A binder for this site has to solve several chemical problems at once. The target, a PepSY domain-containing protein from a Gammaproteobacteria bacterium, offers a β-strand whose backbone needs hydrogen-bonding partners. The side chains along that strand alternate between acidic and greasy, and a helix beside it adds more greasy surface with an acid in its midst. A good partner must pair with the backbone, answer the negative charge and cover the greasy patch.

Target sequence: MVSPTWLLLPKLALAESDHDLARELKQAGDIMSLEKILEKAQQLHPGHVLEVELERKELRYIYEIETVDTRGNVWEMQFDAKTAELLNSNQEK

Starting binder, a 90-residue miniprotein: DRQRFRFSDGIRVEYDDDDGNTIIADFDEEAKKATVTVNDEVEEVPLEVSGNTMTVRFSDEDFDFFVVLSREDGSSTWNFALAEMYRRAQ

In silico complex, binder last:
């Protein structure tokens, strides 16, 4: 192989519904879906998502969500990725 | 170990991680395609457009990559709705 195996998407097209694909990805991991985390983040600080990080520190998975609201305020939220518990929420300035 | 997605201007999603992998997805709603650049290699893939959602899917032997953008009814602005990156245990 001269180049990496970066694929056109032939095989994932077989997962024709979002429910089937989401189930597969959830079964492969022990963390909450990003969709669930973003729902919680939007309930706390509605806005446009600027950045999402998933970080593993030792044995812990943390989602960090950064949003900007219509007033231009930037909010940073951290969630436990396994439980969806909000760990921290700060306004950036 | 960190995975990061950055979203700009409703048309570009950038991913990077601590292993040095980078993925840039540029969405083109009018063309119904996305340009996906993976570690400097460019691919064009179909963009799935369904009402108020746009989805790109990409996979290789090491991982699966899936990004969804969404908008409110009547809005011209797309927002980051979902991304999943599943790494295979090799």
């Amino acid at each position: 192989m001269v180049s990496p195996t970066w694929l056109l998407l032939p095989k994932l097209a077989l997962a024709e519904s979002d429910h089937d694909l989401a189930r597969e990805l959830k079964q492969a991991g022990d963390i909450m879906s990003l969709e669930k985390i973003l729902e919680k983040a939007q309930q706390l600080h509605p806005g446009h998502v600027l950045e999402v990080e998933l970080e593993r520190k030792e044995l812990r998975y943390i989602y960090e969500i950064e949003t900007v609201d219509t007033r231009g305020n930037v909010w940073e939220m951290q969630f436990d990725a396994k439980t969806a518990e909000l760990l921290n929420s700060n306004q950036e300035k | 170990d960190r995975q990061r997605f950055r979203f700009s201007d409703g048309i570009r999603v950038e991913y990077d991680d601590d292993d040095g992998n980078t993925i840039i997805a540029d969405f083109d709603e009018e063309a119904k395609k996305a340009t996906v650049t993976v570690n400097d290699e460019v691919e064009e893939v179909p963009l799935e457009v369904s009402g108020n959602t746009m989805t790109v899917r990409f996979s290789d032997e090491d991982f699966d990559f899936f990004v969804v953008l969404s908008r409110e009814d009547g809005s011209s602005t797309w927002n980051f709705a979902l991304a999943e990156m599943y790494r295979r245990a090799q």

All structures here are computed, and so is every verdict on binding, which reflects how a structure prediction model rated the interface; nothing has been measured.

In the starting model, the binder's first strand pairs with the target strand: the backbones of Asp1, Gln3, Phe5 and Phe7 hydrogen-bond with the target's Arg56, Leu54, Val52 and Leu50. Between them, Arg2, Arg4 and Arg6 lie against the target's Glu51 and Glu53. The binder's last strand brings Asn79, Phe80, Leu82 and Tyr86 to the target's strand and helices. This design is the first incumbent, and each mutant is built on the incumbent of its moment.

## Mutant 1: p.Phe80Lys

This swap puts lysine in place of phenylalanine on the binder's last strand. Predicted affinity decreases sharply, and the incumbent stays. Phe80 rests against the target's Leu34, Leu38, Val49 and Val52, an entirely greasy neighborhood. With Lys80 the model settles on no reliable bound arrangement, so there are no new contacts to read. A likely reason is that a charged side chain is a poor match for such a surface.

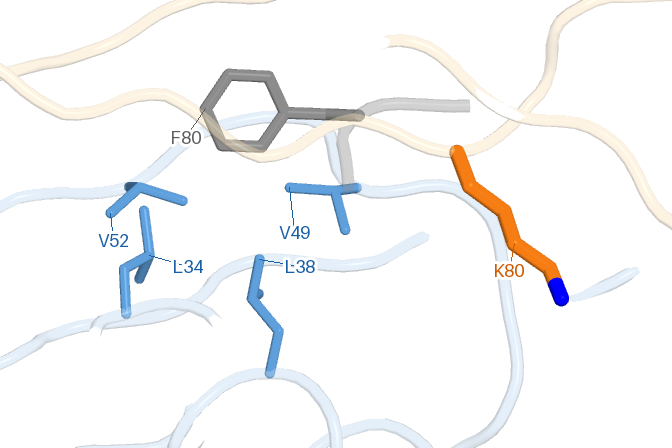
Close-up of p.Phe80Lys, with the old side chain in gray, the new one in orange and the target's Leu34, Leu38, Val49 and Val52 in blue. Only one of the repeated predictions is pictured each time, with dashes for its possible hydrogen bonds; a bond that most other predictions lack is treated as absent in the text.

## Mutant 2: p.Asp1Ser with p.Tyr86Trp

One swap trades an acid for a small polar residue at the start of the first strand; the other exchanges one aromatic for a larger one near the end of the last strand. The mutant comes out ahead in the prediction and becomes the incumbent, carrying both swaps forward. Ser1 keeps the backbone hydrogen bond with the target's Arg56. Tyr86 had touched the target's Leu25, whereas Trp86 only grazes His19 and Arg23. The pose shifts, and the binder's Arg4 loses its salt bridge with the target's Glu51. These contacts don't explain the gain, and the two swaps cannot be credited separately.

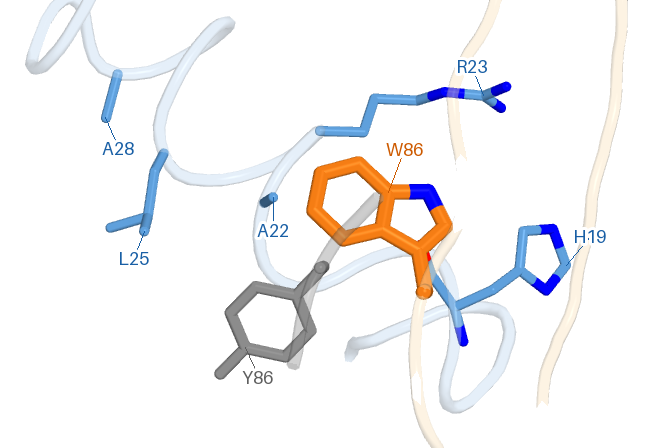
Close-up of p.Tyr86Trp with the target's His19, Ala22, Arg23, Leu25 and Ala28.

## Mutant 3: p.Thr77Glu

Here a small, neutral loop residue of the binder becomes an acid. The mutant is predicted to bind far more tenuously, so the incumbent holds. Thr77 sits against the target's His48, at the start of the target strand. Once Glu77 replaces it, the interface is no longer modelled with any confidence. One plausible cause is the added negative charge, since the target strand already carries several acids.

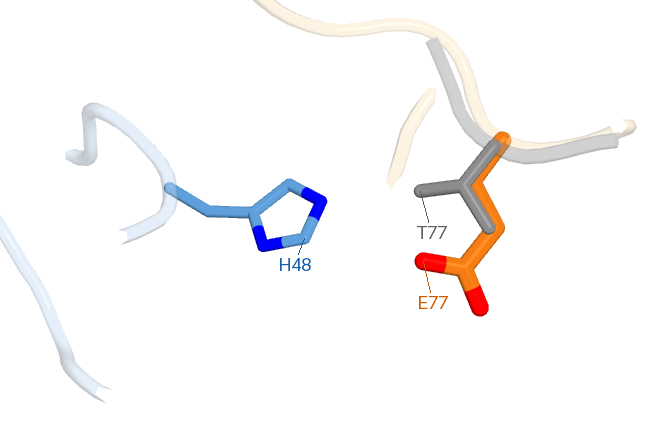
Close-up of p.Thr77Glu beside the target's His48.

## Mutant 4: p.Glu30Ala

This swap removes an acidic side chain from a binder loop. Predicted affinity is essentially unchanged, and the incumbent stays in place. Neither Glu30 nor Ala30 has a lasting contact with the target, although the pose moves somewhat. The simplest inference is that a side chain remote from the target has little direct say in binding.

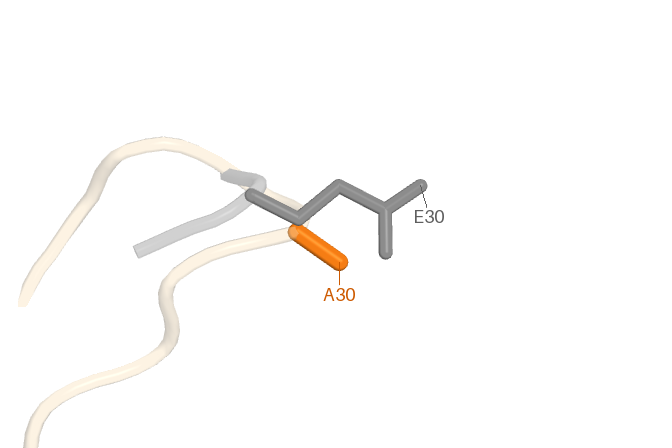
Close-up of p.Glu30Ala, where no target residue is near enough to be drawn.

## Mutant 5: p.Gln3Leu with p.Asp60Leu

Both swaps replace a polar or charged residue with leucine, one on the first strand and one on a strand away from the target. The modelled interaction gets much weaker, and neither swap is kept. In the incumbent, Gln3 pairs through its backbone with the target's Leu54, while Asp60 has no steady contact there. The mutant yields no dependable interface. Since leucine also has a backbone able to pair, the lost bond alone doesn't explain the result, and the blame cannot be divided between the swaps.

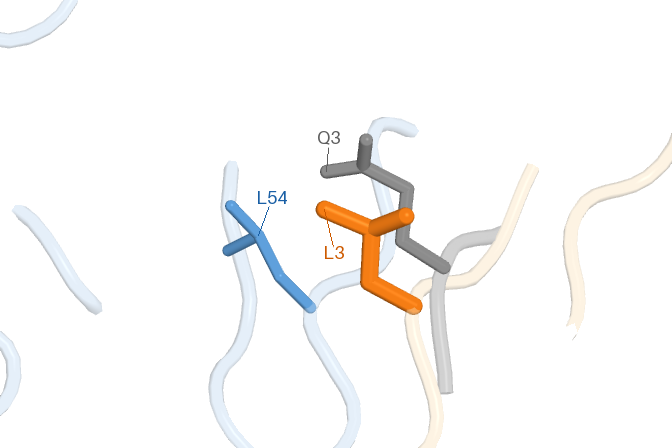
Close-up of p.Gln3Leu near the target's Leu54.

## Mutant 6: p.Phe5Tyr with p.Glu61Gln

The first swap adds a hydroxyl group to an aromatic ring in the middle of the pairing strand; the second neutralizes an acid in a loop. The mutant falls far behind in the prediction, leaving the incumbent as it was. Phe5 pairs through its backbone with the target's Val52, and Glu61 has no steady target contact. No trustworthy pose emerges for the pair. The extra polarity at position 5 may be unwelcome, but the contacts don't show why, and Glu61Gln could contribute.

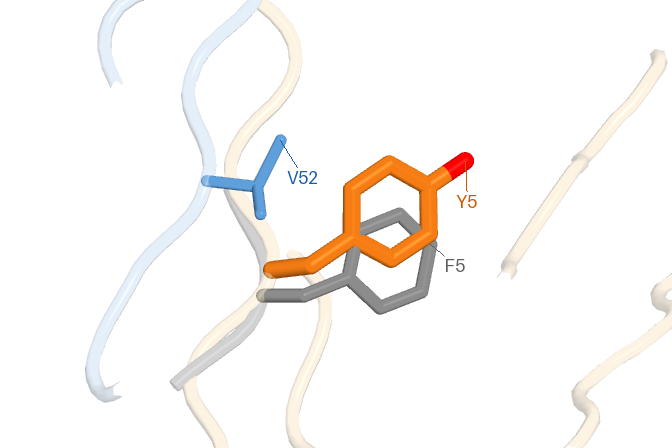
Close-up of p.Phe5Tyr near the target's Val52.

## Mutant 7: p.Gln3Tyr with p.Glu41Ile

Position 3 now receives a bulky aromatic, while an acid on a strand away from the target becomes greasy. Predicted affinity drops steeply; the incumbent remains. Gln3 again starts with its backbone bond to the target's Leu54, and Glu41 starts with no steady target contact. The model cannot place the altered interface reliably. Tyrosine's bulk might be hard to fit at position 3, though the paired swap leaves that open.

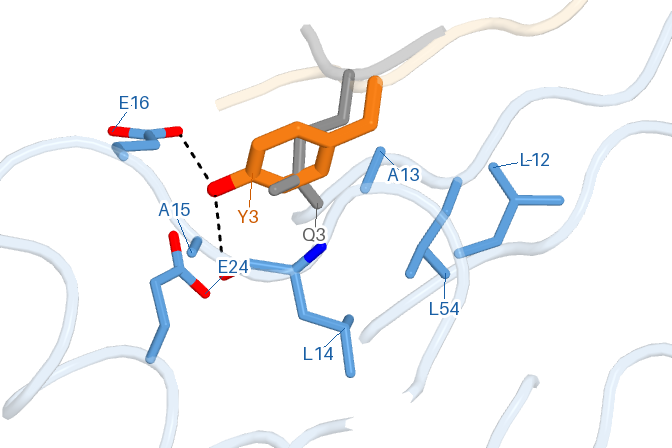
Close-up of p.Gln3Tyr with the target's Leu12, Ala13, Leu14, Ala15, Glu16, Glu24 and Leu54.

## Mutant 8: p.Phe7Lys with p.Arg88Lys

A greasy ring on the first strand becomes a positive charge, and a loop arginine near the binder's end becomes lysine. The mutant is predicted to bind far more weakly, so nothing is carried forward. Phe7 holds a backbone hydrogen bond with the target's Leu50, next to Val49, and Arg88 has no steady target contact. The bound arrangement becomes too uncertain to interpret. Because Arg88Lys preserves the charge, the loss of the greasy ring is the likelier cause, though this mutant doesn't isolate it.

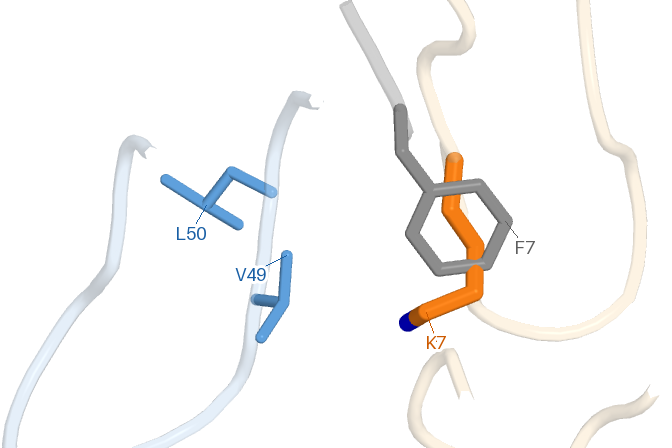
Close-up of p.Phe7Lys with the target's Val49 and Leu50.

## Mutant 9: p.Gln3Arg with p.Arg88Trp

Position 3 gains a positive charge, while position 88 gives one up for a large aromatic. The mutant comes out plainly behind in the prediction, and the incumbent survives. Arg3 retains the backbone hydrogen bond with the target's Leu54. Trp88 makes only a faint contact with the target's Leu21. The pose shifts, and the binder's Arg4 even regains its salt bridge with the target's Glu51. The visible contacts therefore don't account for the loss, nor do they say which swap causes it.

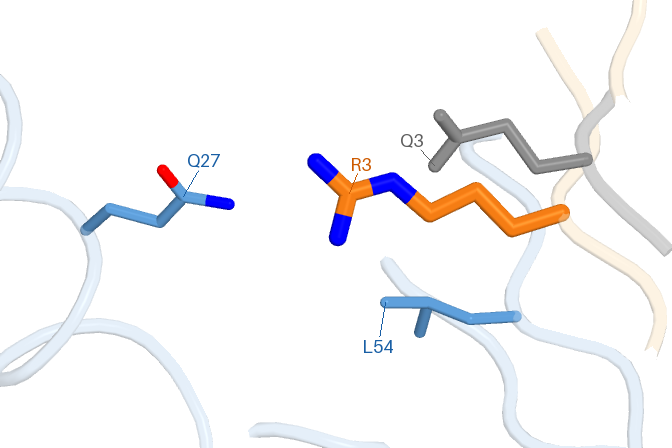
Close-up of p.Gln3Arg with the target's Gln27 and Leu54.

## Mutant 10: p.Arg4Leu with p.Arg6Leu

Two arginines on the first strand become leucines. The modelled interaction weakens dramatically, and the incumbent keeps its place. Arg4 lies against the target's Glu51 and Glu53, and Arg6 against Glu51. With leucine at both positions, no convincing interface is predicted. The probable reason is charge: the swaps remove the positive side chains that face the target's acids and put greasy ones there instead. How much each arginine matters is not separated here.

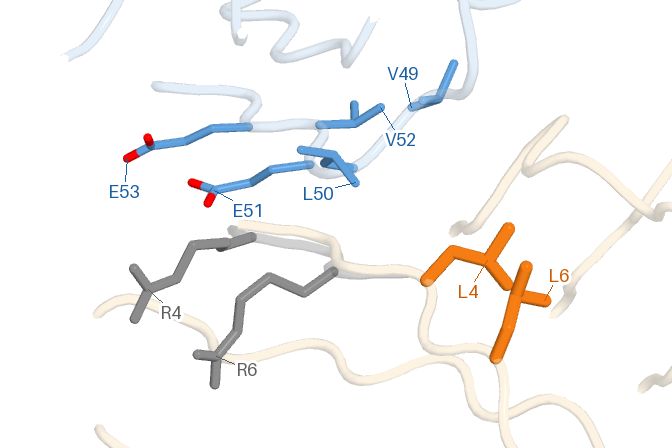
Close-up of p.Arg4Leu and p.Arg6Leu with the target's Val49, Leu50, Glu51, Val52 and Glu53.

## Mutant 11: p.Asn79Ile

This single swap turns a polar residue on the binder's last strand into a greasy one. Predicted affinity decreases by a wide margin; the incumbent is retained. The side chain of Asn79 hydrogen-bonds to the backbone of the target's Gly47 and Val49, and it also rests against His48. Isoleucine's side chain cannot form hydrogen bonds, which probably explains much of the loss. The model offers no firm pose for Ile79.

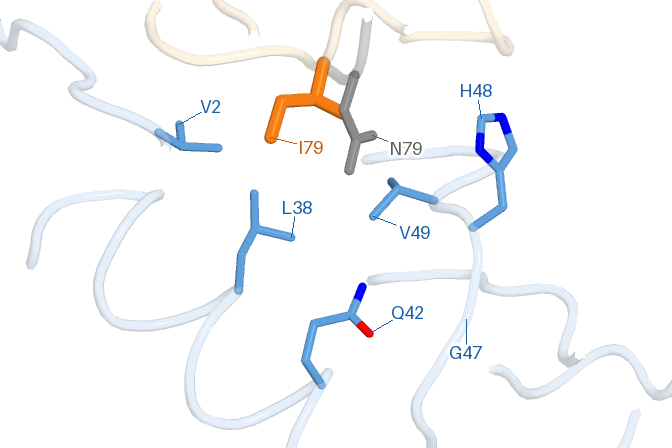
Close-up of p.Asn79Ile with the target's Val2, Leu38, Gln42, Gly47, His48 and Val49.

## Mutant 12: p.Phe5Tyr with p.Leu82Pro

The tyrosine swap at position 5 returns, this time joined by a proline on the last strand. The mutant lands far behind in the prediction, so the incumbent is untouched. Phe5 pairs through its backbone with the target's Val52, and Leu82 touches the target's Leu34. Neither new residue ends up in a reliably modelled interface. Proline commonly disrupts strands, which may matter here, but Phe5Tyr is present too and the effects cannot be told apart.

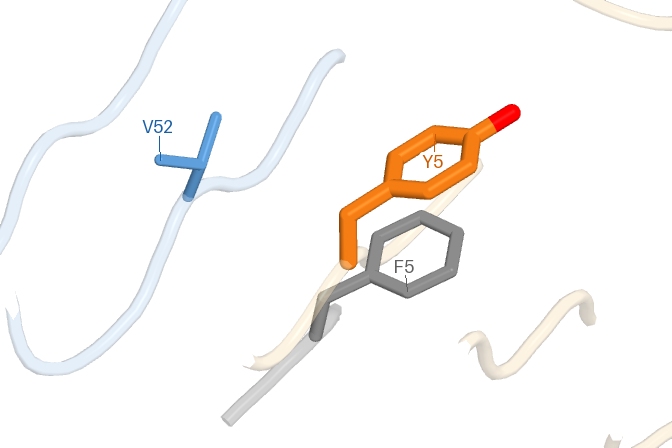
Close-up of p.Phe5Tyr near the target's Val52.

## Mutant 13: p.Leu82Asp

At the same last-strand position, leucine now becomes an acid. The mutant is predicted to bind far more tightly and takes over as the incumbent, with Asp82 carried forward. Leu82 had touched the target's Leu34. Asp82 instead lies against the target's Glu35, and its side chain hydrogen-bonds to that residue's backbone. The two acids sit close together, which should carry some cost, yet the new hydrogen bond plausibly outweighs it. The pose also shifts, bringing the binder's Glu84 against the target's Lys26, so the bond may not be the whole story.

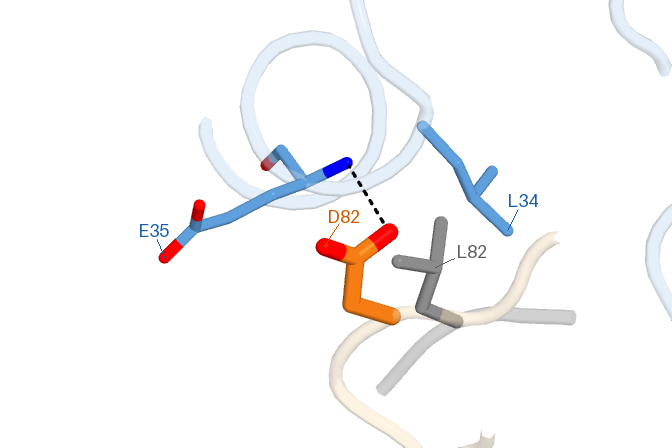
Close-up of p.Leu82Asp with the target's Leu34 and Glu35.

## Mutant 14: p.Arg4Tyr

This swap replaces one first-strand arginine with a neutral aromatic. Predicted affinity falls heavily, and the incumbent stands. Arg4 lies against the target's Glu51 and Glu53; Tyr4 keeps only Glu53. The neighboring Arg2 of the binder compensates in part, forming salt bridges with the target's Glu53 and Glu55. That evidently isn't enough in the model, probably because position 4 itself has lost its positive charge beside the acids.

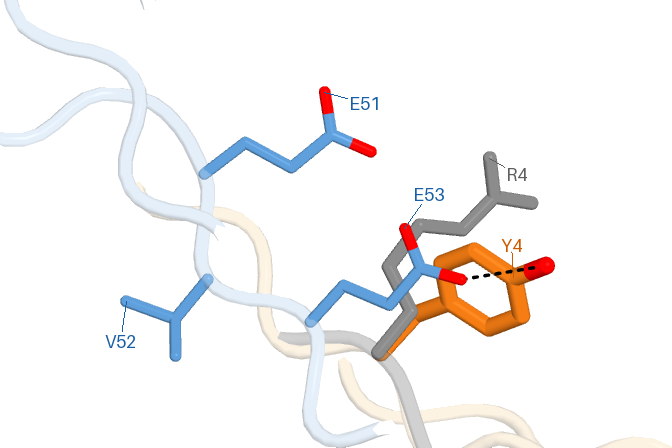
Close-up of p.Arg4Tyr with the target's Glu51, Val52 and Glu53.

## Mutant 15: p.Met85His with p.Trp86Lys

Near the end of the last strand, a greasy residue becomes histidine and the earlier tryptophan becomes lysine. The prediction shows virtually no change, and the incumbent is kept. Position 85 has no steady target contact before or after. Trp86 rests on the target's Arg23, while Lys86 only skims Lys26. The pose shifts, Phe80 loses the target's Leu38, and Glu84 loses Lys26. These outlying contacts seem to count for little, unless opposing effects of the two swaps cancel.

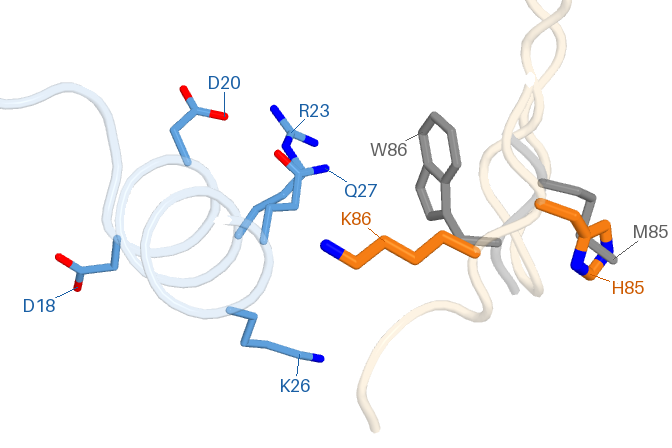
Close-up of p.Trp86Lys and p.Met85His with the target's Asp18, Asp20, Arg23, Lys26 and Gln27.

## Mutant 16: p.Asp9Val with p.Arg88Trp

A loop acid just after the first strand becomes valine, and tryptophan is placed at position 88 once more. The mutant is predicted to bind far less tightly, so both swaps are dropped. Asp9 has no steady target contact. Arg88 lightly touches the target's Asp18 and His19, and losing its positive charge near Asp18 may hurt. With no reliable pose for the mutant and two swaps made together, that remains a tentative reading.

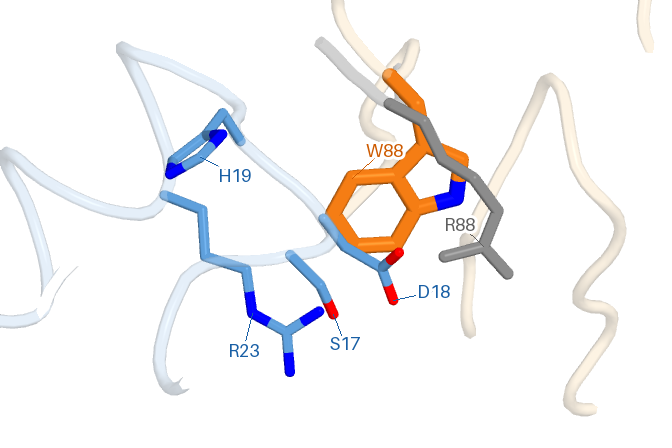
Close-up of p.Arg88Trp with the target's Ser17, Asp18, His19 and Arg23.

## Mutant 17: p.Trp78Tyr with p.Phe80Leu

One aromatic replaces another in a loop, and the phenylalanine at position 80 becomes a smaller greasy residue. The modelled interaction gets stronger, making this mutant the incumbent with both swaps carried forward. Tyr78, like Trp78, has only a marginal contact with the target's His48. Leu80 keeps Val49 but gives up Leu34, Leu38 and Val52. Elsewhere, the binder's Phe7 gains His48, Thr77 loses it, and Glu84 loses Lys26. The contacts don't explain the improvement, though Leu80 at least preserves the greasy character of its position.

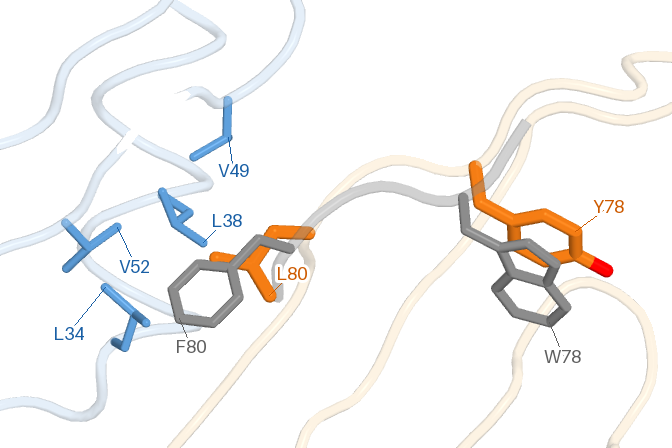
Close-up of p.Phe80Leu and p.Trp78Tyr with the target's Leu34, Leu38, Val49 and Val52.

## Mutant 18: p.Phe5Arg with p.Phe7Arg

Two greasy rings on the first strand become positively charged arginines. The mutant trails far behind in the prediction, and the incumbent remains. Phe5 and Phe7 pair through their backbones with the target's Val52 and Leu50, and Phe7 also rests against His48. The model finds no dependable interface with both arginines in place. Charge probably suits these positions poorly, although the swaps are not tested apart.

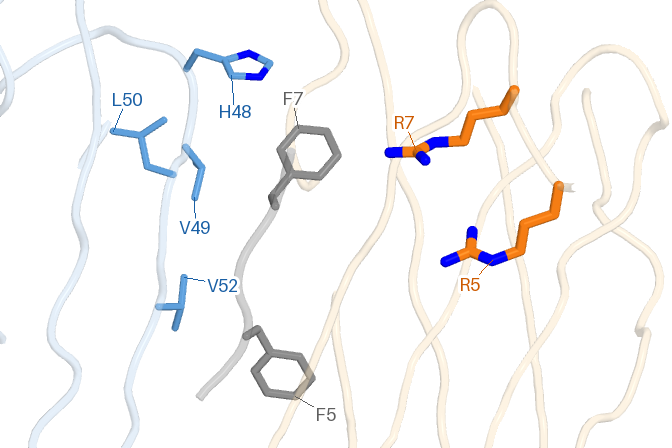
Close-up of p.Phe7Arg and p.Phe5Arg with the target's His48, Val49, Leu50 and Val52.

## The overall best

The best design is the incumbent from the Trp78Tyr and Phe80Leu mutant. It combines those swaps with Asp1Ser, Tyr86Trp and Leu82Asp, and it is predicted to bind far more tightly than the starting design.

Final binder: SRQRFRFSDGIRVEYDDDDGNTIIADFDEEAKKATVTVNDEVEEVPLEVSGNTMTVRFSDEDFDFFVVLSREDGSSTYNLADAEMWRRAQ

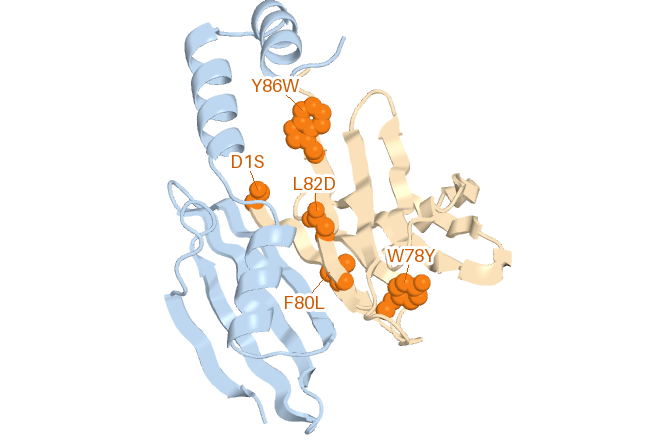
The whole final complex, with the target in pale blue, the binder in pale orange and the side chains that differ from the start as orange spheres.

## What this target wants from a binder

The predictions favor a first strand that pairs its backbone with the target strand through positions 1, 3, 5 and 7. Phenylalanine is the best option tried at 5 and 7: tyrosine at 5, lysine at 7 and arginine at both all fare much worse, though always in combined mutants. Glutamine at 3 outlasts leucine, tyrosine and arginine, with the same caveat. Serine is acceptable at 1.

Between these positions, the target's Glu51, Glu53 and Glu55 call for positive charge. Arginine at 4 has the clearest support, because the tyrosine swap tests it alone. Arginine at 6 is supported only by the double leucine mutant.

On the last strand, the predictions favor asparagine at 79, whose side chain can hydrogen-bond to the target's backbone, and a greasy residue at 80, where lysine does badly. Aspartate at 82 gives the clearest gain, reaching the backbone of the target's Glu35 despite the nearby like charge. Position 86 appears tolerant.

What to avoid, on this evidence, is charge in the greasy positions, greasy residues in place of Arg4 and Arg6 together or of Asn79, and an acid at 77. Tryptophan at 88 appears only in losing mutants, but never alone, so that warning is weaker. All of this is a set of predictions, and whether any of these designs truly binds remains unknown.